Q: The target is the bacterial bis(5'-nucleosyl)-tetraphosphatase (symmetrical), with this sequence: MIDLTQLKSGLTLTGDIAADATAFLQLHDFPKTAAHVGDVAREAGKLALRYGADVQDAQAAGWLHDISVVIPNHERIAAAQAWEVPILPAEQTFPMIIHQKLSVVMARALFGVQDEAILSAIGCHTTLKRDASVLDKIVYVADKIAWDQPGTPPYYEDIIAALDQSIDHAAFVYARYLWEMRDQLRVLHPWAQDAYEDLYRHLVG

The starting minibinder is: SSSGGGSSAYLAVVRKLLKRLREILADDDADPEEADKEFKSLFAKILALLEQNDADEDSPEYKEAKKLQRQAVALFQR

Co-folded model of the target and the binder:
Amino acid sequence: MIDLTQLKSGLTLTGDIAADATAFLQLHDFPKTAAHVGDVAREAGKLALRYGADVQDAQAAGWLHDISVVIPNHERIAAAQAWEVPILPAEQTFPMIIHQKLSVVMARALFGVQDEAILSAIGCHTTLKRDASVLDKIVYVADKIAWDQPGTPPYYEDIIAALDQSIDHAAFVYARYLWEMRDQLRVLHPWAQDAYEDLYRHLVG
Amino acid sequence: SSSGGGSSAYLAVVRKLLKRLREILADDDADPEEADKEFKSLFAKILALLEQNDADEDSPEYKEAKKLQRQAVALFQR
């Protein structure tokens, strides 16, 4: 059973989210994730400046969005149960997706984040959701742009072009990509479906 | 030789790696985080081989690599 107190054992948190997230991920032997969340935070800050959201809030959400990687995939449902996180059927089937909800718990309990706008952006960074805020969309898009893999994402040029229109159009590129691939997914998370339908209604019609 | 001795050799390696990528994506029992990690590592090797040998982006091997990448990105939903 993953215990929140045990997770931060051996670490003194300073209140500087960038430094604290980096130290935490390195302590738990996730240096590649530490680099990734830094890249996402930087990209989220750029988008926040561009689209009029709070830069520091976007950066904080970026730094913390994947903090739950330290919980092995096969332990994530048990952690959610122990932390009283609501678990959807899609998350029971494919526990990997619940990491966004676990990162909210960890951001609040371990890193002292109380701003609900930041917690919302962390909590839907993988799937987005219906009625997403500008900050939610910024972090969602930043996570898809700050690619830490070889090659170029299949949607990358479309997202970059769509950013010239709006953050909504950029978020829709990935939401549509996932929707179009839905028959090949292990699950389609209901929030991902909600996000696609909401953005479609808003942007298309 | 005029055709170059490495062109068929690197494609045989690429095809073997592509087969492994298909196996990774088909294995519903594997831990998806470990599967994603192995996929990324092998995909990097395929791209390096294709780039080093100036492979045509329209070649069957290059097209299959792109298709598998699209599937993996959707499948692993990070």

A: All structures and binding effects described here are computed, not measured.

Q: What happens with D27I in a binder loop, A44E in helix 2 and R70I in helix 3?

A: The variant ranks worse than the start, and no reliable pose emerges. Originally, A44 rests against the target's P150, R70 lies on P154 and hydrogen-bonds to Y177 through its backbone, and D27 only grazes R186. The loss cannot be pinned on any one swap.

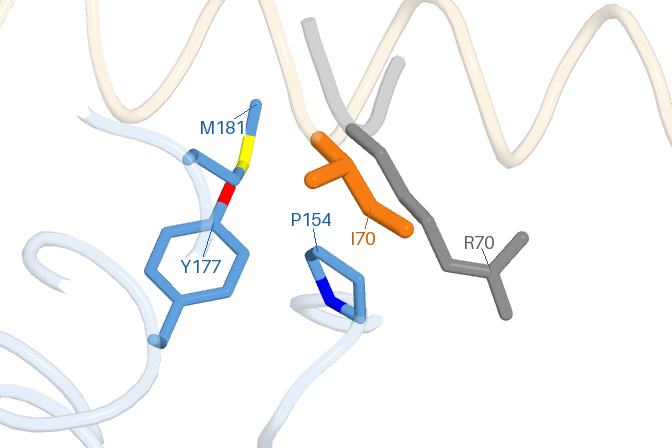
R70I is shown near P154, Y177 and M181, with the old side chain gray, the new one orange and target residues blue. Dashes in these pictures mark polar contacts in a single prediction; the description keeps to bonds found in a majority of the models.

Q: What about K40Y in helix 2 with Q69W in helix 3?

A: Predicted affinity falls, and the binder's placement becomes uncertain. K40 had leaned on the target's Q149, while Q69 hydrogen-bonded to the backbone of T152. A bulky tryptophan may be unable to reproduce that bond, though the tyrosine could also contribute.

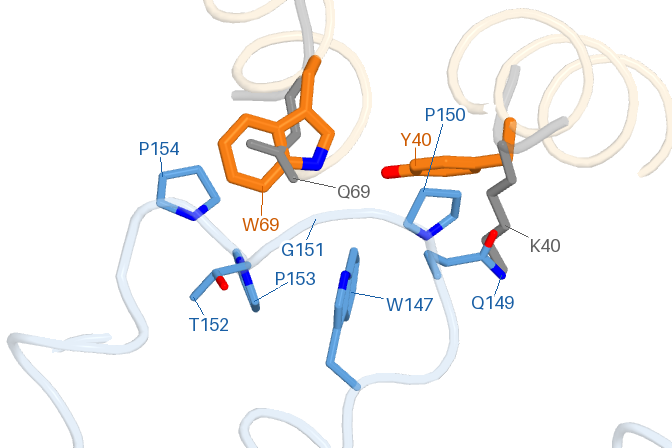
Q69W and K40Y are shown beside the target's W147 and Q149 through P154.

Q: And E33D in helix 2, Q71A in helix 3 and R78K at the binder's tail?

A: This ranks worse, so the start remains the current lead. The shorter D33 keeps the salt bridge to the target's R76 but stops packing against N73 and M96. A71 gives up a hydrogen bond to Q184. K78 settles against M96, apparently without making up for those losses.

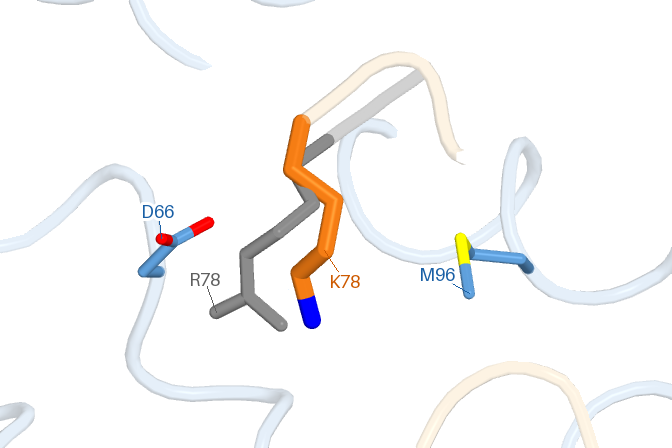
R78K is shown with the target's D66 and M96.

Q: How does the loop swap D28E fare with D36R and K40F in helix 2?

A: Predicted affinity rises sharply, and all three enter the current lead. Where lysine reached only the target's Q149, F40 covers W147, Q149 and P150, a surface suited to an aromatic ring. R36 turns an idle position into a salt bridge with D148 and also touches Q149. E28 trades a salt bridge with R186 for packing against it.

Elsewhere, the binder's F43, R70 and L75 gain contacts with the target's P150, M181 and L185, respectively. The interface broadens, but no swap can claim sole credit.

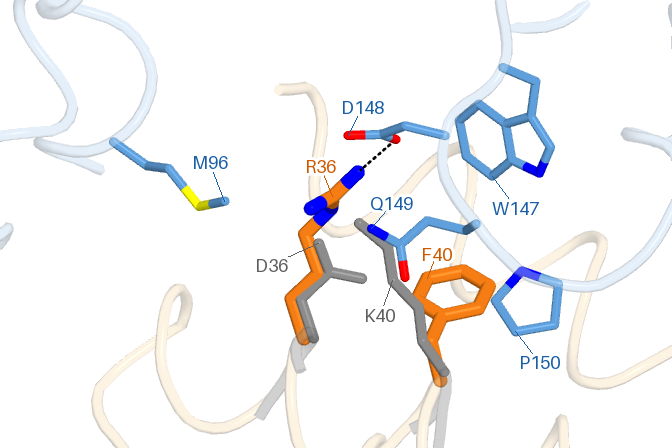
K40F and D36R are shown near the target's W147, D148, Q149 and P150.

Q: What do Q71I, V73T and L75I, all in helix 3, do?

A: The variant ranks better and becomes the current lead. I71 replaces a hydrogen bond to the target's Q184 with packing and stays against M181, plausibly a good neighbor for a hydrophobic side chain. T73 keeps valine's contacts with W147, P154 and Y177 but loses Y155, and I75 keeps R186 but loses L185. The binder's R36 also leaves Q149. These contacts do not readily explain the gain.

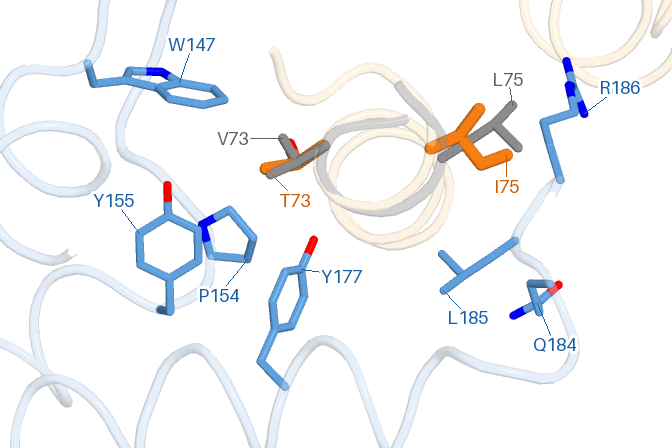
V73T and L75I are shown with the target's W147, P154, Y177, L185 and R186.

Q: Staying in helix 3, what about Q69N and F76L?

A: Predicted affinity falls steeply, with no dependable pose. F76 had only brushed the target's M96 and R186, whereas Q69 hydrogen-bonded to the T152 backbone. Asparagine is one carbon shorter and may not reach. Both variants replacing Q69 have lost the pose, which suggests it matters, although each carries another swap.

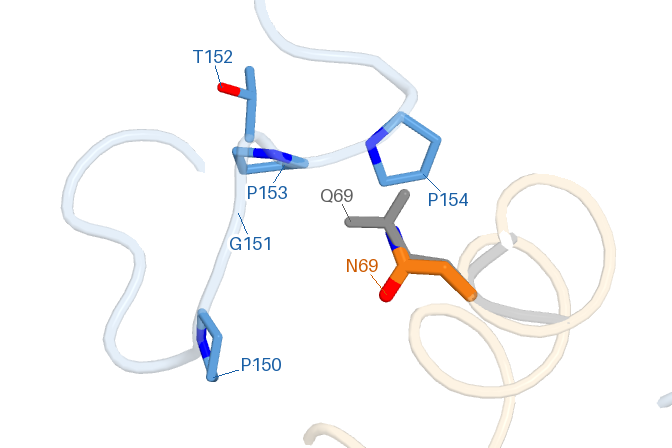
Q69N is shown near the target's P150 through P154, with the variant laid onto the earlier design's pose.

Q: How do E33Q, R36W and F40I work together in helix 2?

A: The ranking is about level, and the current lead stays. Salt bridges to the target's R76 and D148 disappear, with Q33 instead hydrogen-bonding to the N73 backbone. I40 keeps Q149 and P150 but loses W147, which W36 now covers, perhaps in compensation. The binder's R78 also leaves D66 for W147 and Y155.

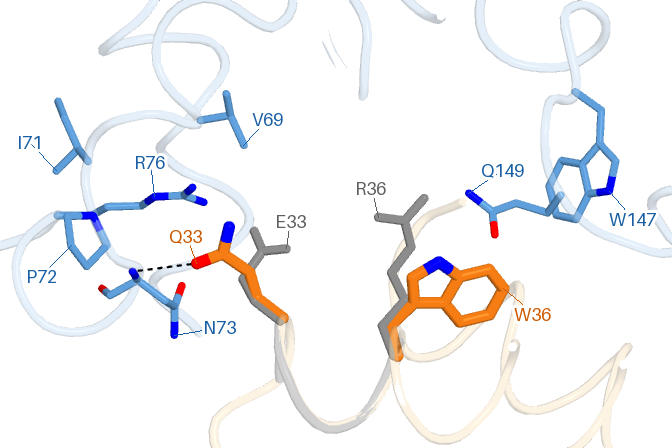
E33Q and R36W are shown with the target's N73, R76, W147 and Q149.

Q: What if F40I is paired with E33K?

A: That ranks worse. I40 again loses the target's W147, now without a tryptophan at binder position 36 to cover it. K33 hydrogen-bonds to the V69 backbone but puts a positive charge near R76, where glutamate formed a salt bridge. Repulsion and reduced packing could both contribute.

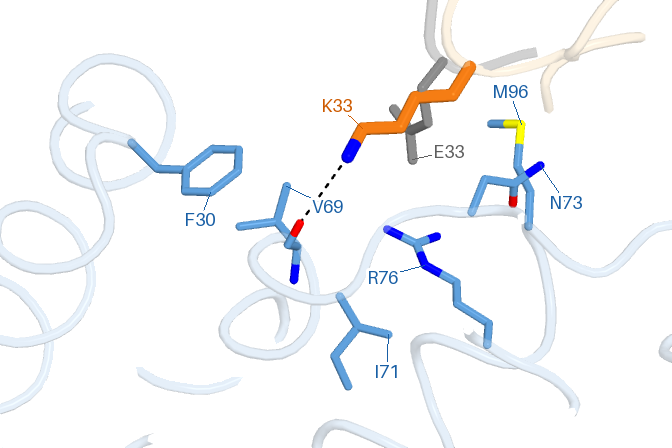
E33K is shown near the target's V69, N73 and R76.

Q: What about D31E in the loop, with P32A and F40Y in helix 2?

A: Predicted affinity falls. Y40 preserves phenylalanine's contacts, and E31 gains a hydrogen bond to the target's N73. However, proline's ring had rested on F94 and M96, and A32 scarcely reaches F94. The binder's E33 also loses its bridge to R76. Weaker packing here is a plausible cause, though a cost from tyrosine's hydroxyl cannot be excluded.

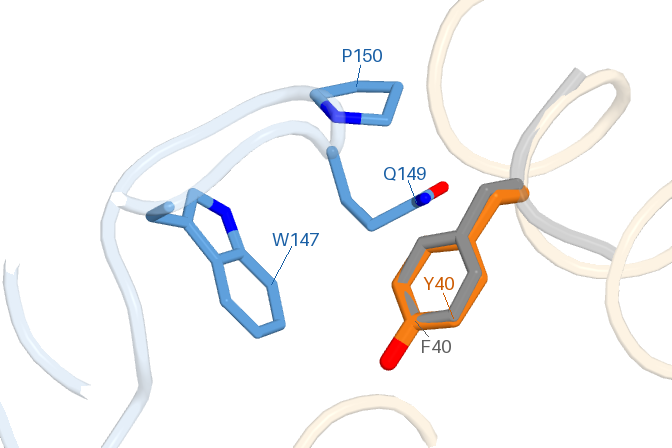
F40Y is shown against the target's W147, Q149 and P150.

Q: And F40Q, with I71Q and I75L restoring two starting residues?

A: It ranks far worse. Q40 hydrogen-bonds to the target's Q149 and still touches P150, but leaves W147. Q71 regains its hydrogen bond to Q184, and L75 stays on R186. The new polar bonds seem a poor exchange for hydrophobic packing.

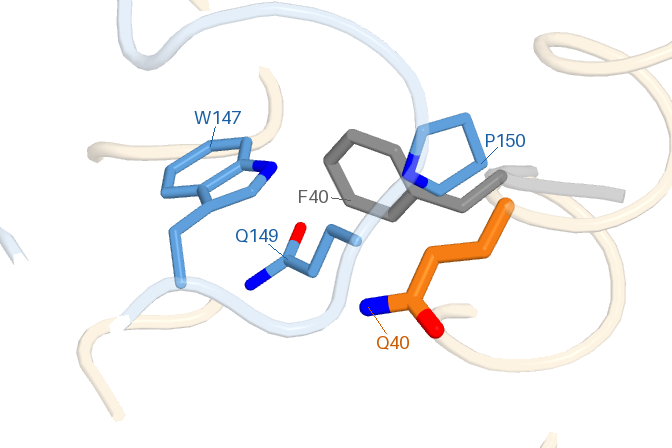
F40Q is shown beside the target's W147, Q149 and P150.

Q: What comes of P32S with R78K?

A: There is a large fall in predicted affinity. S32 makes no lasting contact where proline sat on the target's F94 and M96. In the current lead, R78 forms a salt bridge with D66 and a backbone hydrogen bond to T126, and lysine keeps neither despite its matching charge. The binder's E28 and E33 also lose their holds on R186 and R76. Either swap could be responsible.

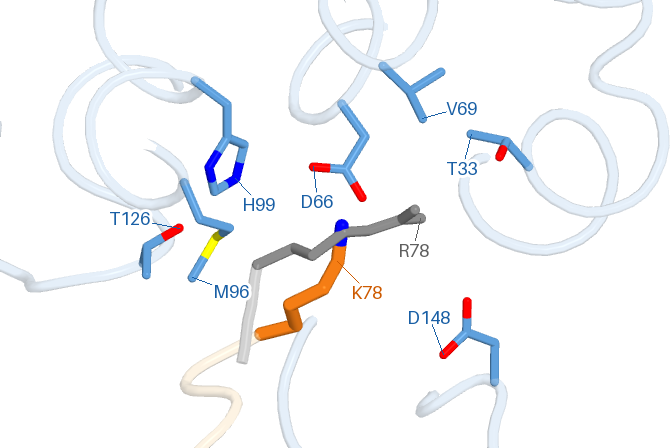
R78K is shown among the target's D66, M96, H99 and T126.

Q: How about D27G, F40L and R70L?

A: The variant ranks worse. L40 misses the target's W147, as isoleucine did. L70 keeps P154 and Y177 but gives up M181 and arginine's salt bridge to E180. G27 adds a backbone hydrogen bond to R186, while neighboring E28 loses contact with that residue. Reduced packing from both helices may explain the result.

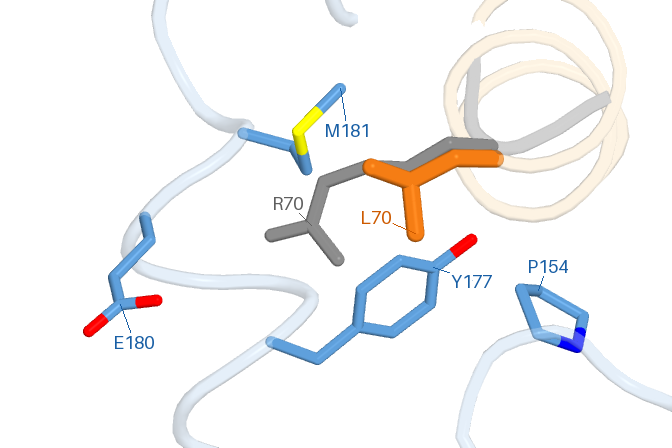
R70L is shown with the target's P154, Y177, E180 and M181.

Q: What happens with A44Q and R70I?

A: Predicted affinity is essentially unchanged, so neither is kept. Q44 touches the target's P150 as alanine did, though the binder's F40 slips off it. I70 loses the E180 salt bridge and packing on Y177, but retains P154, M181 and the backbone bond to Y177. Small contacts appear elsewhere, including binder Q69 against P154. The charge at position 70 therefore looks dispensable in this setting.

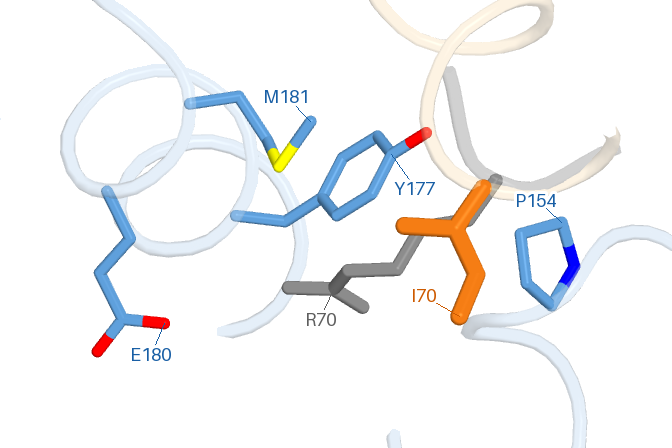
R70I is shown near the target's P154, Y177, E180 and M181.

Q: What about A44G and A48E, both in helix 2?

A: Predicted affinity rises, and the pair joins the current lead. G44 hardly touches the target's P150, and position 48 makes no persistent contact before or after. The binder's T73 does regain Y155. Removing a methyl group might let the helices settle differently, but the contacts leave the gain largely unexplained.

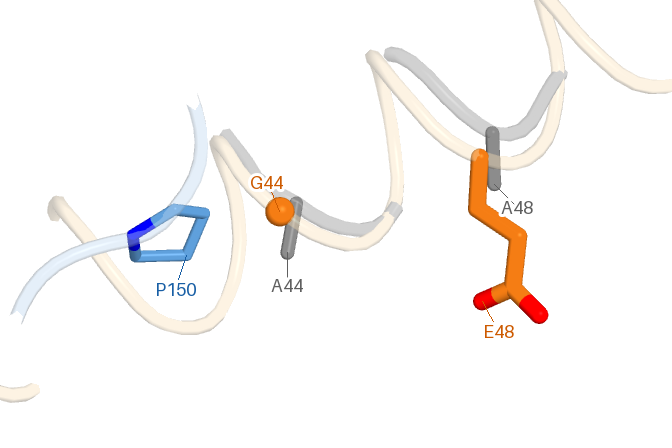
A44G and A48E are shown with the target's P150.

Q: And S1G at the binder's N-terminus with E34D in helix 2?

A: The ranking barely moves, and the current lead stands. Neither position holds a contact with the target in either form. The binder's T73 loses Y155 at no clear cost, so that contact alone is unlikely to explain the previous gain.

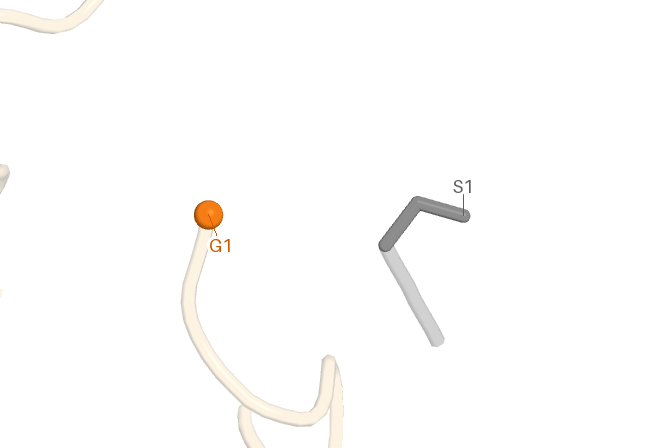
S1G is shown with the old binder laid onto the new pose and no target residue close enough to draw.

Q: How do E33L and F76W fare?

A: They rank about the same and are not carried forward. L33 preserves packing on the target's N73 and M96 without the R76 salt bridge. W76 rests on M96, which phenylalanine only skimmed, and the binder's R78 picks up H36. Added packing may offset the lost charge pair.

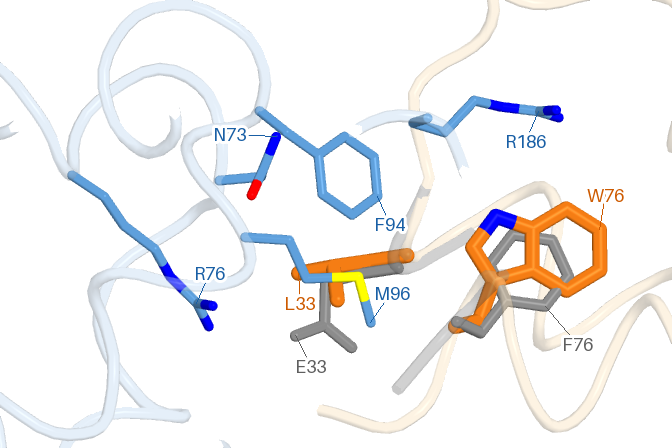
E33L and F76W are shown with the target's N73, R76 and M96.

Q: What about L25R in helix 1, with D27R and P32W?

A: Predicted affinity falls. R25 loses leucine's backbone hydrogen bond to the target's R186, R27 finds no stable partner, and the binder's E28 comes off R186 too. Extra positive charge may be unwelcome near that arginine. W32 keeps proline's contacts with N73, F94 and M96, but neighboring E33 loses R76 and M96.

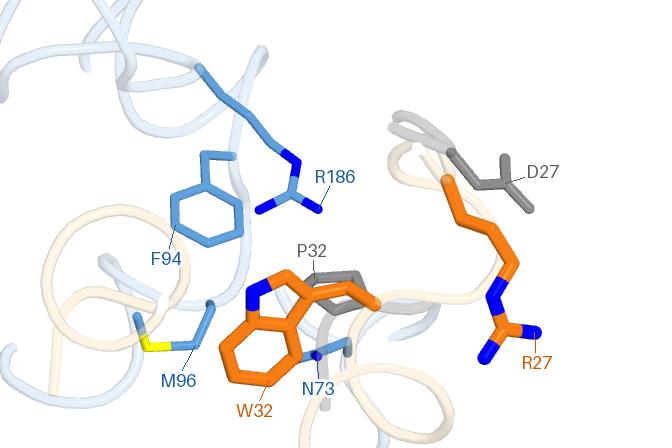
P32W and D27R are shown near the target's N73, F94, M96 and R186.

Q: Which design is best overall?

A: It is the one carrying D28E, D36R, K40F, A44G, A48E, Q71I, V73T and L75I, which ranks far better than the start and has a confidently predicted interface.

Its sequence is: SSSGGGSSAYLAVVRKLLKRLREILADEDADPEEARKEFFSLFGKILELLEQNDADEDSPEYKEAKKLQRIATAIFQR

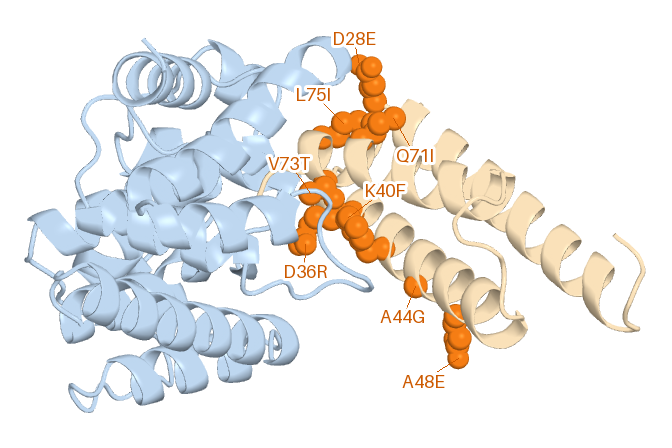
The final complex is shown with the target pale blue, the binder pale orange and side chains that differ from the start as orange spheres.

Q: What does this target want from a binder?

A: The predictions favor broad packing supported by hydrogen bonds involving backbone atoms. In helix 2, they favor phenylalanine at 40 across the target's W147, Q149 and P150, with F43 also on P150, and proline at 32 against F94 and M96. Position 33 tolerates glutamate, glutamine or leucine in the combinations tried. Glycine at 44 and glutamate at 48 help as a pair, for unclear reasons.

In helix 3, they favor Q69 reaching the target's T152 backbone, arginine or isoleucine at 70 against P154 and M181, and I71 on M181 and Q184. The compact T73 and A74 sit against Y177. The target's R186 is held by binder L25, E28 and I75, while the tail's Q77 and R78 hydrogen-bond to V187 and T126.

The predictions argue against replacing the binder's Q69 or P32, leaving the target's W147 uncovered by helix 2, using lysine at binder position 78, or adding positive charge near the target's R76 and R186. Since every variant combines swaps, these preferences remain inferences.